The starting design is a 91-residue minibinder that rests its third and fourth helices, and the loop between them, against osteoclast-stimulating factor 1 from zebrafish (Danio rerio). Every structure and outcome described here is computed, and none is measured.

Target sequence: MSKPPPKPAKPGQVKVYRALFTFDPRTPDELYFEEGDILYISDTSDSNWWKGTCRGRTGLIPSNYVAEQAESIDNPMHEAAKRGNLSWLRECLDNKVGINGLDKAGNTSLYWACHGGHKDVVEILLSQPNCELNQQNKLGDTPLHAAAWKGYSDIVEMLLNKNARTDVVNNEKKTALDMATNAQCASLLKRKLGGVILRTHSNAEEYLDDEDSD

Starting design: GRAMKKALEALAEYVRDSLEAVEEKGEKITKKELEEGFKKIYKEYGVSEEDPQAKSLLARVKILLIDARGNVDVFDFADVLETIEKYQAQQ

Computed backbone of the complex, before any changes:
Amino acid sequence: MSKPPPKPAKPGQVKVYRALFTFDPRTPDELYFEEGDILYISDTSDSNWWKGTCRGRTGLIPSNYVAEQAESIDNPMHEAAKRGNLSWLRECLDNKVGINGLDKAGNTSLYWACHGGHKDVVEILLSQPNCELNQQNKLGDTPLHAAAWKGYSDIVEMLLNKNARTDVVNNEKKTALDMATNAQCASLLKRKLGGVILRTHSNAEEYLDDEDSD
Amino acid sequence: GRAMKKALEALAEYVRDSLEAVEEKGEKITKKELEEGFKKIYKEYGVSEEDPQAKSLLARVKILLIDARGNVDVFDFADVLETIEKYQAQQ
Repeated sequence: MSKPPPKPAKPGQVKVYRALFTFDPRTPDELYFEEGDILYISDTSDSNWWKGTCRGRTGLIPSNYVAEQAESIDNPMHEAAKRGNLSWLRECLDNKVGINGLDKAGNTSLYWACHGGHKDVVEILLSQPNCELNQQNKLGDTPLHAAAWKGYSDIVEMLLNKNARTDVVNNEKKTALDMATNAQCASLLKRKLGGVILRTHSNAEEYLDDEDSD
Repeated sequence: GRAMKKALEALAEYVRDSLEAVEEKGEKITKKELEEGFKKIYKEYGVSEEDPQAKSLLARVKILLIDARGNVDVFDFADVLETIEKYQAQQ
């Protein structure tokens, strides 16, 4: 009696598992791995044989192994980002784990890196060309909101240098500036917001000069 | 105001006691139990769960614990305690 196979992954989506038992391949096409190894499953288009990577080697894995003898790691980069685990983060990136996945609260890994104050993780995530900087979680907070509220001025500056939006309001109608808990974060956000406002006001002043208000 | 300030103080003490129980005695405290503890303390101090500060704090704690695997670990307790302290500083 076998369990039904797990749901196929969407095309281009890598799913991560921990092997609970050693798997000894019968053919050269099958992937060898040991109990505790991390499996990066990249292709589930065939119902019986999934393509995966383990310790840099790619091969076939029975789908019923994944269903019965492996443990899903649903948000592998989120824990790494939250705890500042650089080596795990780099392994995920090397195995093409997506960087913009959302947890149940709607957070990206960047949010957790900013919340945890892990400047080195933030730097690596921001170096990725498709990094989403402005994802709002269920509270409406962006990574910039988290960095400002936690008081990490170095991370606030890094986000601003990558043009994180400063005008996003959360569910309490607060911008990151409104959330800032120290003077350095507030100063950085005022300069950037003021620059955007000044550029916008300069354009709006051209329009407002036609209005004769006051 | 004054009721919320006292509730925050009690919440900080509750979280410190919970951390001690987990760390020193090996007790297990679920995220649901911790959330119910917040609600119990709000009720004890006459703070409505719909009070904007009380609602905001509990919502942030829920975010902090979103991926906890049933039980709150020592690292999560530290995050929750720091969060309470930030709300205390804004009183």

On the binder's helix 3, Arg60 lies against the target's Leu139 and Trp149 and forms a salt bridge with Asp141, while the binder's Ile63 and Leu64 meet target Trp112. The loop passes the target's Asp103, Lys104 and Ala105. Helix 4 offers acidic side chains to the target's Lys82, Arg83 and Lys150, and its later turns lean on target Trp149. Each variant is made from the incumbent, the best design so far, and compared with it.

## Variant 1: I66V/V72I

I66V/V72I is predicted to be neutral. In the binder's loop, Val66 covers target Lys104 and Ala105 as isoleucine does, suggesting that the missing methyl group matters little. Binder position 72 makes no lasting contact with either side chain. The starting design remains the incumbent.

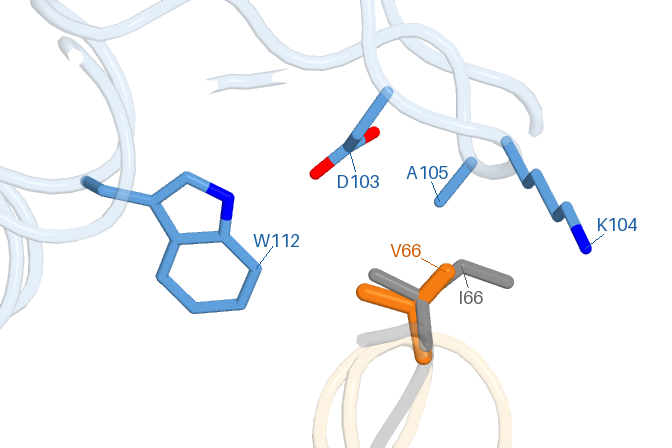
I66V near target Asp103, Lys104, Ala105 and Trp112, with the old side chain in gray, the new one in orange and target residues in blue. Dashes in these pictures mark polar contacts in a single prediction; the text follows the consensus of the predictions, so the two can differ.

## Variant 2: S56N/D76K

S56N/D76K ranks lower. On helix 3, Asn56 touches target Glu172 but lacks the hydrogen bond that serine makes. On helix 4, reversing the charge of Asp76 removes its salt bridges to target Lys82 and Arg83, and the binder shifts. Lysine is a poor match for that positive patch, though either substitution could contribute.

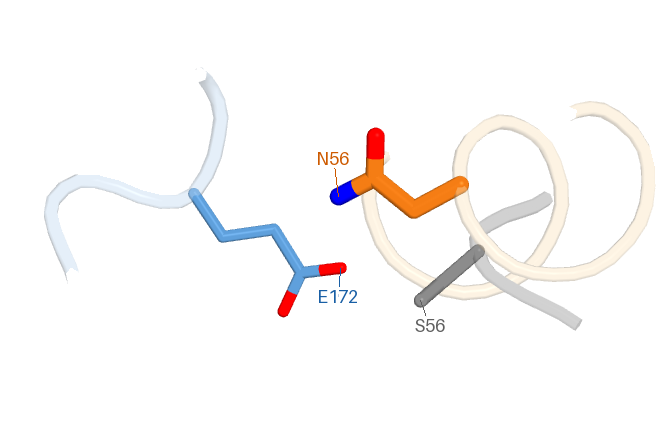
S56N beside target Glu172.

## Variant 3: I63W/I66W

The calculation strongly disfavors I63W/I66W. In the incumbent, Ile63 fits among the target's Ala105, Trp112 and Leu139, and Ile66 lies on target Lys104 and Ala105. With both turned into tryptophan, the binder cannot be placed reliably. The large rings may simply need more room than this surface offers.

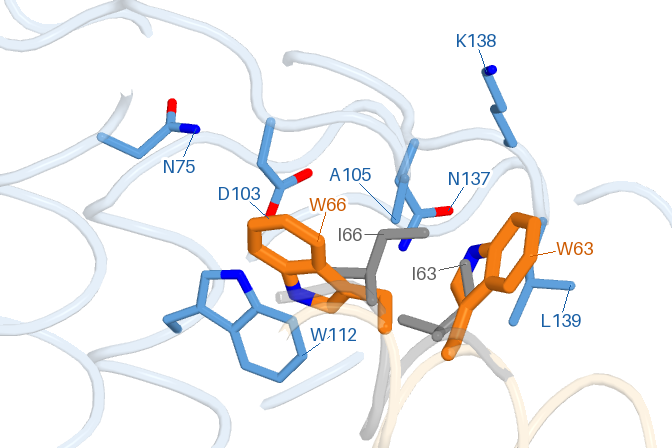
I63W and I66W with target residues including Asp103, Ala105, Trp112 and Leu139.

## Variant 4: R60H/R69Y

R60H/R69Y comes out far behind in the prediction. His60 still touches target Leu139 and Trp149, but this shorter, mostly uncharged side chain loses the salt bridge to target Asp141. In the loop, Tyr69 settles against target Glu71 and Ile73, where arginine only grazes Glu71. The broken salt bridge is the likelier cause, although the pair does not isolate it.

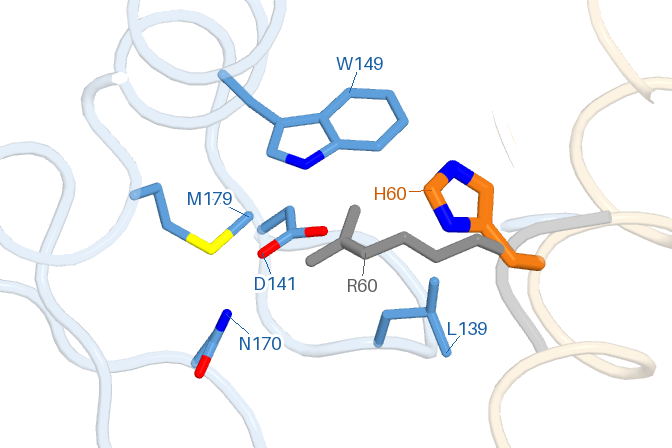
R60H among target Leu139, Asp141 and Trp149.

## Variant 5: I63M/Y87F

I63M/Y87F ranks level with the incumbent and is not kept. Met63 retains isoleucine's neighbors and also reaches target Tyr111, while Phe87 on helix 4 rests on target Trp149 as tyrosine does. Elsewhere, the binder's Leu64 and Asp76 lose their polar links to target Lys82, which may offset the added packing.

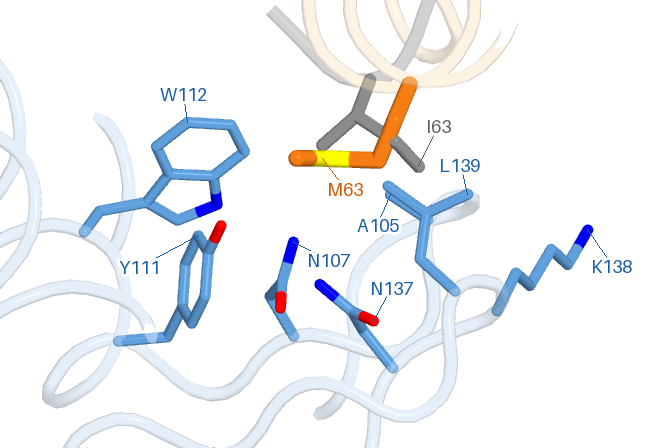
I63M with target Ala105, Tyr111, Trp112 and Leu139.

## Variant 6: D67T/D76Q

The prediction hardly moves with D67T/D76Q, so the incumbent stays. The loop's Asp67 sits near another negative charge, target Asp103; threonine removes that pairing and hydrogen bonds to target Lys82. Gln76, however, gives up the salt bridges to target Lys82 and Arg83. A gain and a loss plausibly cancel.

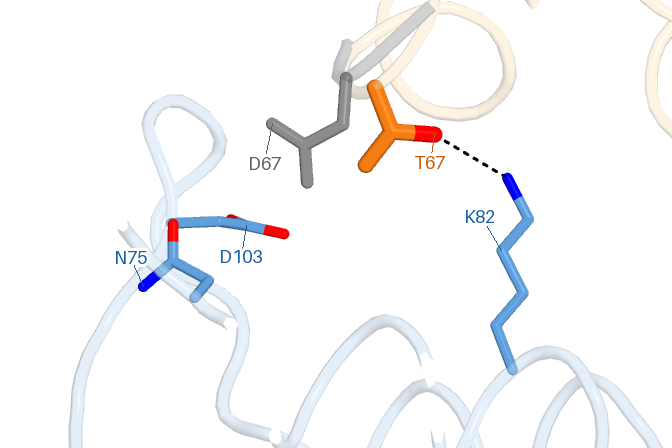
D67T near target Asn75, Lys82 and Asp103.

## Variant 7: S56A/R60F

S56A/R60F is a much poorer predicted binder, with no trustworthy docking arrangement. Both substitutions strip polar groups from helix 3. Alanine cannot reproduce Ser56's hydrogen bond to target Glu172, and phenylalanine offers nonpolar surface but no charge to pair with target Asp141.

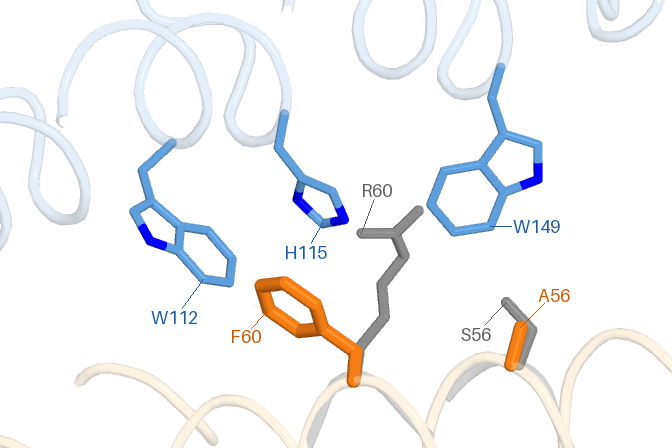
R60F and S56A, with the old binder laid onto the new pose, alongside target Trp112, His115 and Trp149.

## Variant 8: R60K/D73W/D76Y

R60K/D73W/D76Y ranks far lower, and the binder's position becomes uncertain. Aromatic rings replace the aspartates that pair with the target's Lys82 and Arg83 patch. Lys60 keeps a positive charge but lacks the flat guanidinium group that arginine presents to target Asp141. Any of these changes could be responsible.

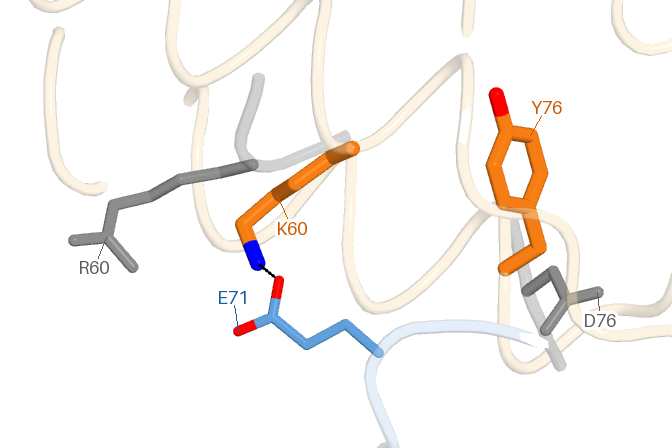
R60K and D76Y, with the old binder overlaid on the new pose and target Glu71 drawn.

## Variant 9: D67G/A68S/I84V

D67G/A68S/I84V is favored by the calculation and becomes the incumbent. Neither Gly67 and Ser68 in the loop nor Val84 on helix 4 holds a steady contact with the target. The visible difference is that binder Asp67 no longer faces target Asp103. Relief of that repulsion is a reasonable explanation, though effects on the binder's own shape cannot be excluded. All three substitutions carry forward.

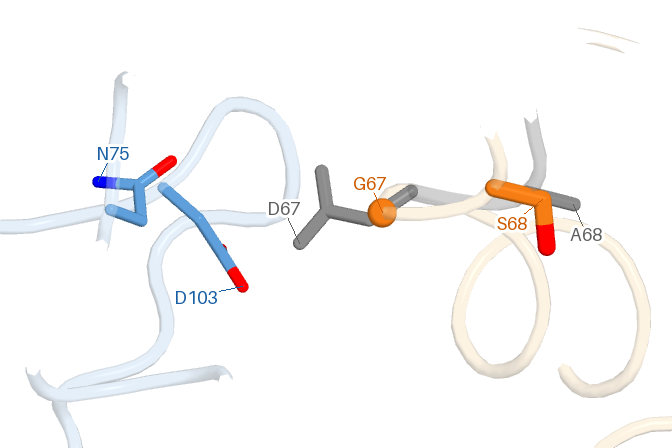
D67G and A68S near target Asn75 and Asp103.

## Variant 10: I66D/R69K

I66D/R69K probably ranks below the new incumbent. Asp66 keeps the contacts with target Lys104 and Ala105 and adds a hydrogen bond to the latter's backbone, but it brings a negative charge back beside target Asp103. Lys69 pairs with target Glu71 while staying, like arginine, close to target Arg18. Renewed repulsion may outweigh the added polar contacts.

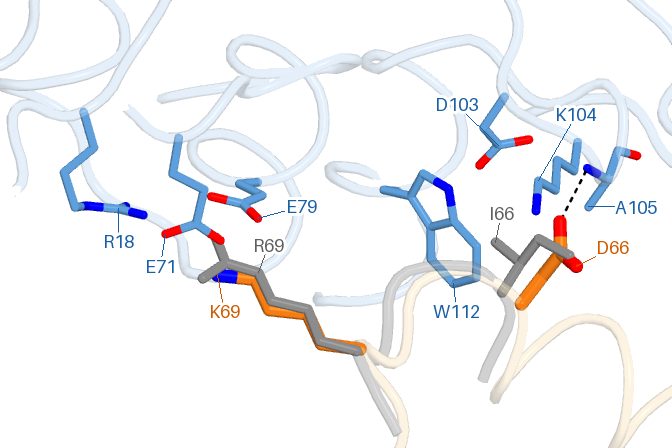
I66D and R69K with target Arg18, Glu71, Asp103, Lys104 and Ala105.

## Variant 11: R69Y/F75Y

R69Y/F75Y is predicted to be deleterious. Tyr69 removes a positive charge near target Arg18 and hydrogen bonds to target Asp74, both seemingly helpful. On helix 4, though, Tyr75 only brushes target Arg83, on which phenylalanine rests, and binder Lys86 slips off target Lys150. The lost packing may account for the drop.

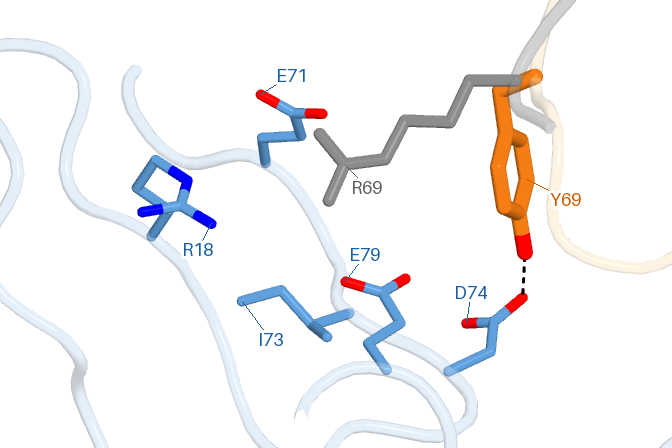
R69Y near target Arg18, Glu71 and Asp74.

## Variant 12: R60W/E82Q

With R60W/E82Q the design falls far behind, and no dependable complex emerges. Each substitution removes one side of a salt bridge: binder Arg60 pairs with target Asp141, and binder Glu82 with target Lys150. Tryptophan's broad ring apparently cannot make up for the missing charges.

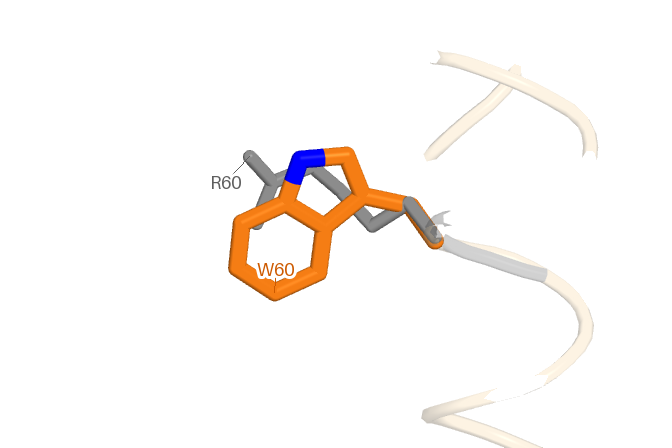
R60W, with the old binder superposed on the new pose and no target residue close enough to draw.

## Variant 13: S56H/R69H/T83I

S56H/R69H/T83I is disfavored. His56 preserves a hydrogen bond to target Glu172 and Ile83 stays on target Trp149, while His69 has no steady partner. The losses appear elsewhere on helix 3, where Ile63 and Leu64 part from target Trp112, and Leu64 also from target His115. That loosening may explain the result, but it cannot be assigned to one substitution.

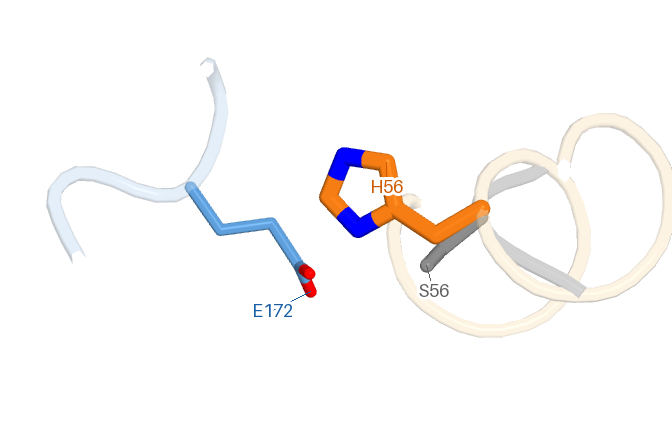
S56H beside target Glu172.

## Variant 14: S56R/F75Y

S56R/F75Y is a poorer predicted binder. Arg56 replaces serine's hydrogen bond to target Glu172 with a salt bridge. Tyr75 leaves target Arg83 to lie against target Lys82, hydrogen bonding to its backbone and to target His118. These interactions look reasonable, and the contacts do not explain the decline.

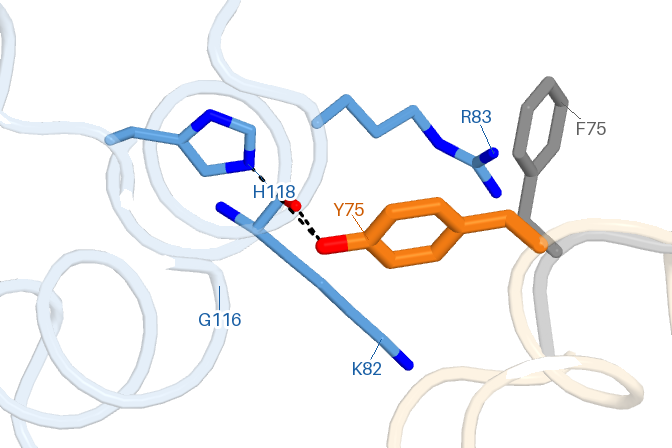
F75Y with target Lys82, Arg83, Gly116 and His118.

## Variant 15: I63L/K86M

I63L/K86M comes out slightly ahead and takes over as the incumbent. Leu63 keeps the contacts with target Ala105, Trp112 and Leu139 and extends to Tyr111 and Asn137. On helix 4, Met86 gives up lysine's hydrogen bond to the backbone of target Trp149 but still lies along that residue and target Lys150. The small gain could reflect a closer fit at position 63, less positive charge beside Lys150, or both.

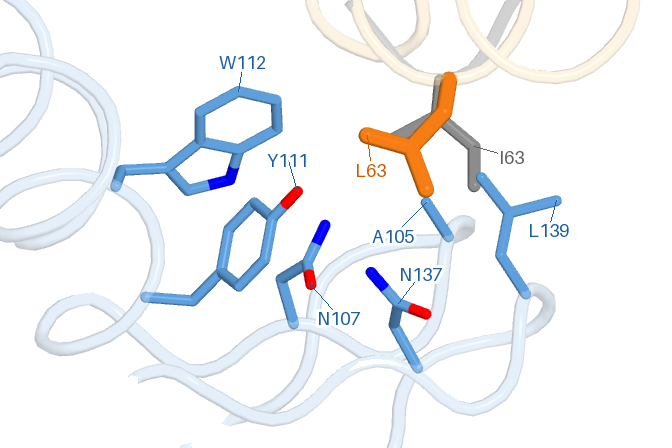
I63L among target Ala105, Tyr111, Trp112, Asn137 and Leu139.

## Variant 16: R60M/Q90V

R60M/Q90V is predicted to be strongly deleterious, leaving the binder without a well-defined placement. Gln90, at the end of helix 4, only skims target Trp149, so suspicion falls on position 60. Methionine can mimic arginine's nonpolar stem but has no charge to offer target Asp141.

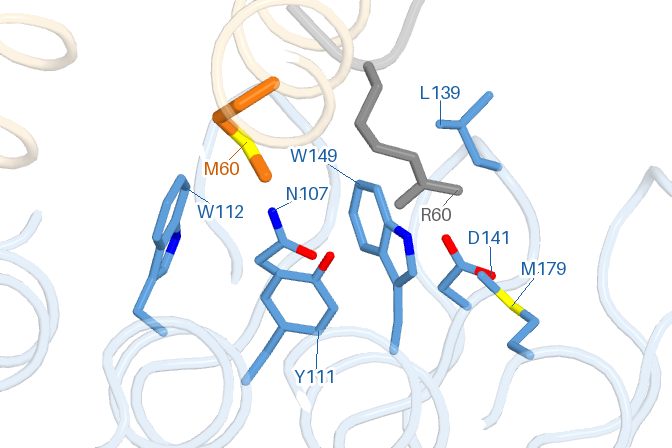
R60M with target residues including Leu139, Asp141 and Trp149.

## Variant 17: L63M/G67F

L63M/G67F ranks higher, and both substitutions are kept. Where Gly67 has no steady contact, Phe67 nestles against the target's Asn75, His78, Glu79, Lys82, Asp103 and Trp112. The neighboring binder Ile66 moves from target Lys104 and Ala105 onto Asp103, and Met63 keeps leucine's partners except target Asn137. Filling unused space with an uncharged ring is the likeliest source of the gain, though G67F is not tested alone.

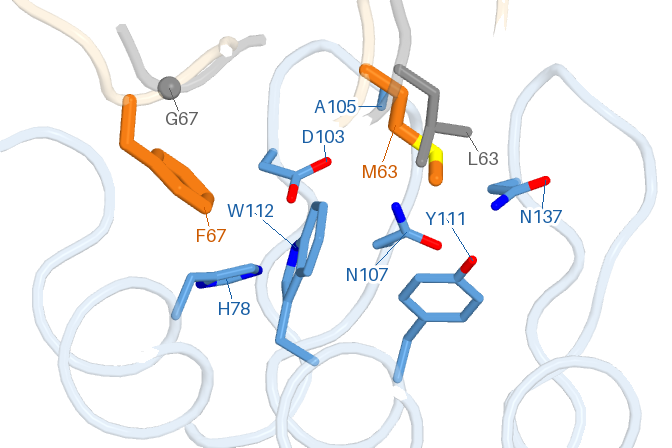
L63M and G67F with target His78, Asp103, Ala105, Tyr111 and Trp112.

## The resulting design

Variant 17 is the best of the series and ranks far above the starting design in the prediction. It differs from the start by I63M/D67F/A68S/I84V/K86M, and its interface is modelled with confidence.

Final design: GRAMKKALEALAEYVRDSLEAVEEKGEKITKKELEEGFKKIYKEYGVSEEDPQAKSLLARVKMLLIFSRGNVDVFDFADVLETVEMYQAQQ

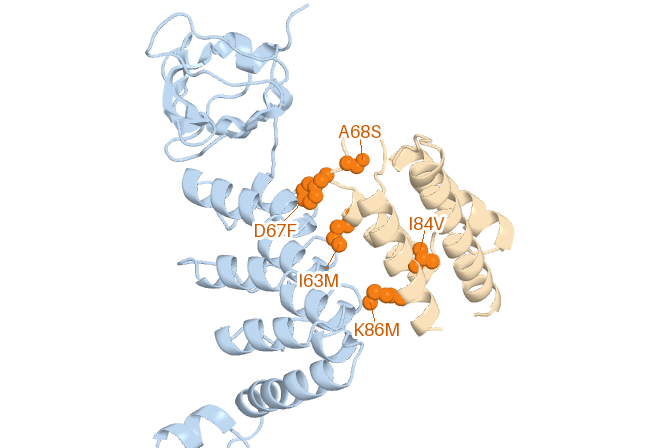
The whole final complex, with the target in pale blue, the binder in pale orange and side chains that differ from the start as orange spheres.

## What this target wants

On helix 3, the predictions favor arginine at position 60, where it both lies against target Leu139 and Trp149 and pairs with Asp141. Every variant that replaces it, even with lysine, ranks far lower, though each also carries other changes. Position 63 suits a flexible or modestly sized hydrophobe, methionine or leucine, reaching target Tyr111 and Trp112. No variant replacing Ser56, opposite target Glu172, does as well as its incumbent.

In the loop, the calculation prefers an uncharged position 67, with phenylalanine in the top design, and a nonpolar position 66. Further along, it favors designs that keep Asp73, Phe75 and Asp76 facing target Lys82 and Arg83, with Glu82 paired to target Lys150 and Met86 and Tyr87 covering target Trp149.

The predictions argue against acidic side chains near target Asp103, a positive charge at binder position 76, and tryptophans at 63 and 66 together. Extra polar contacts do not ensure a higher rank: the favored variants keep the main salt bridges while removing like-charge neighbors or extending nonpolar packing.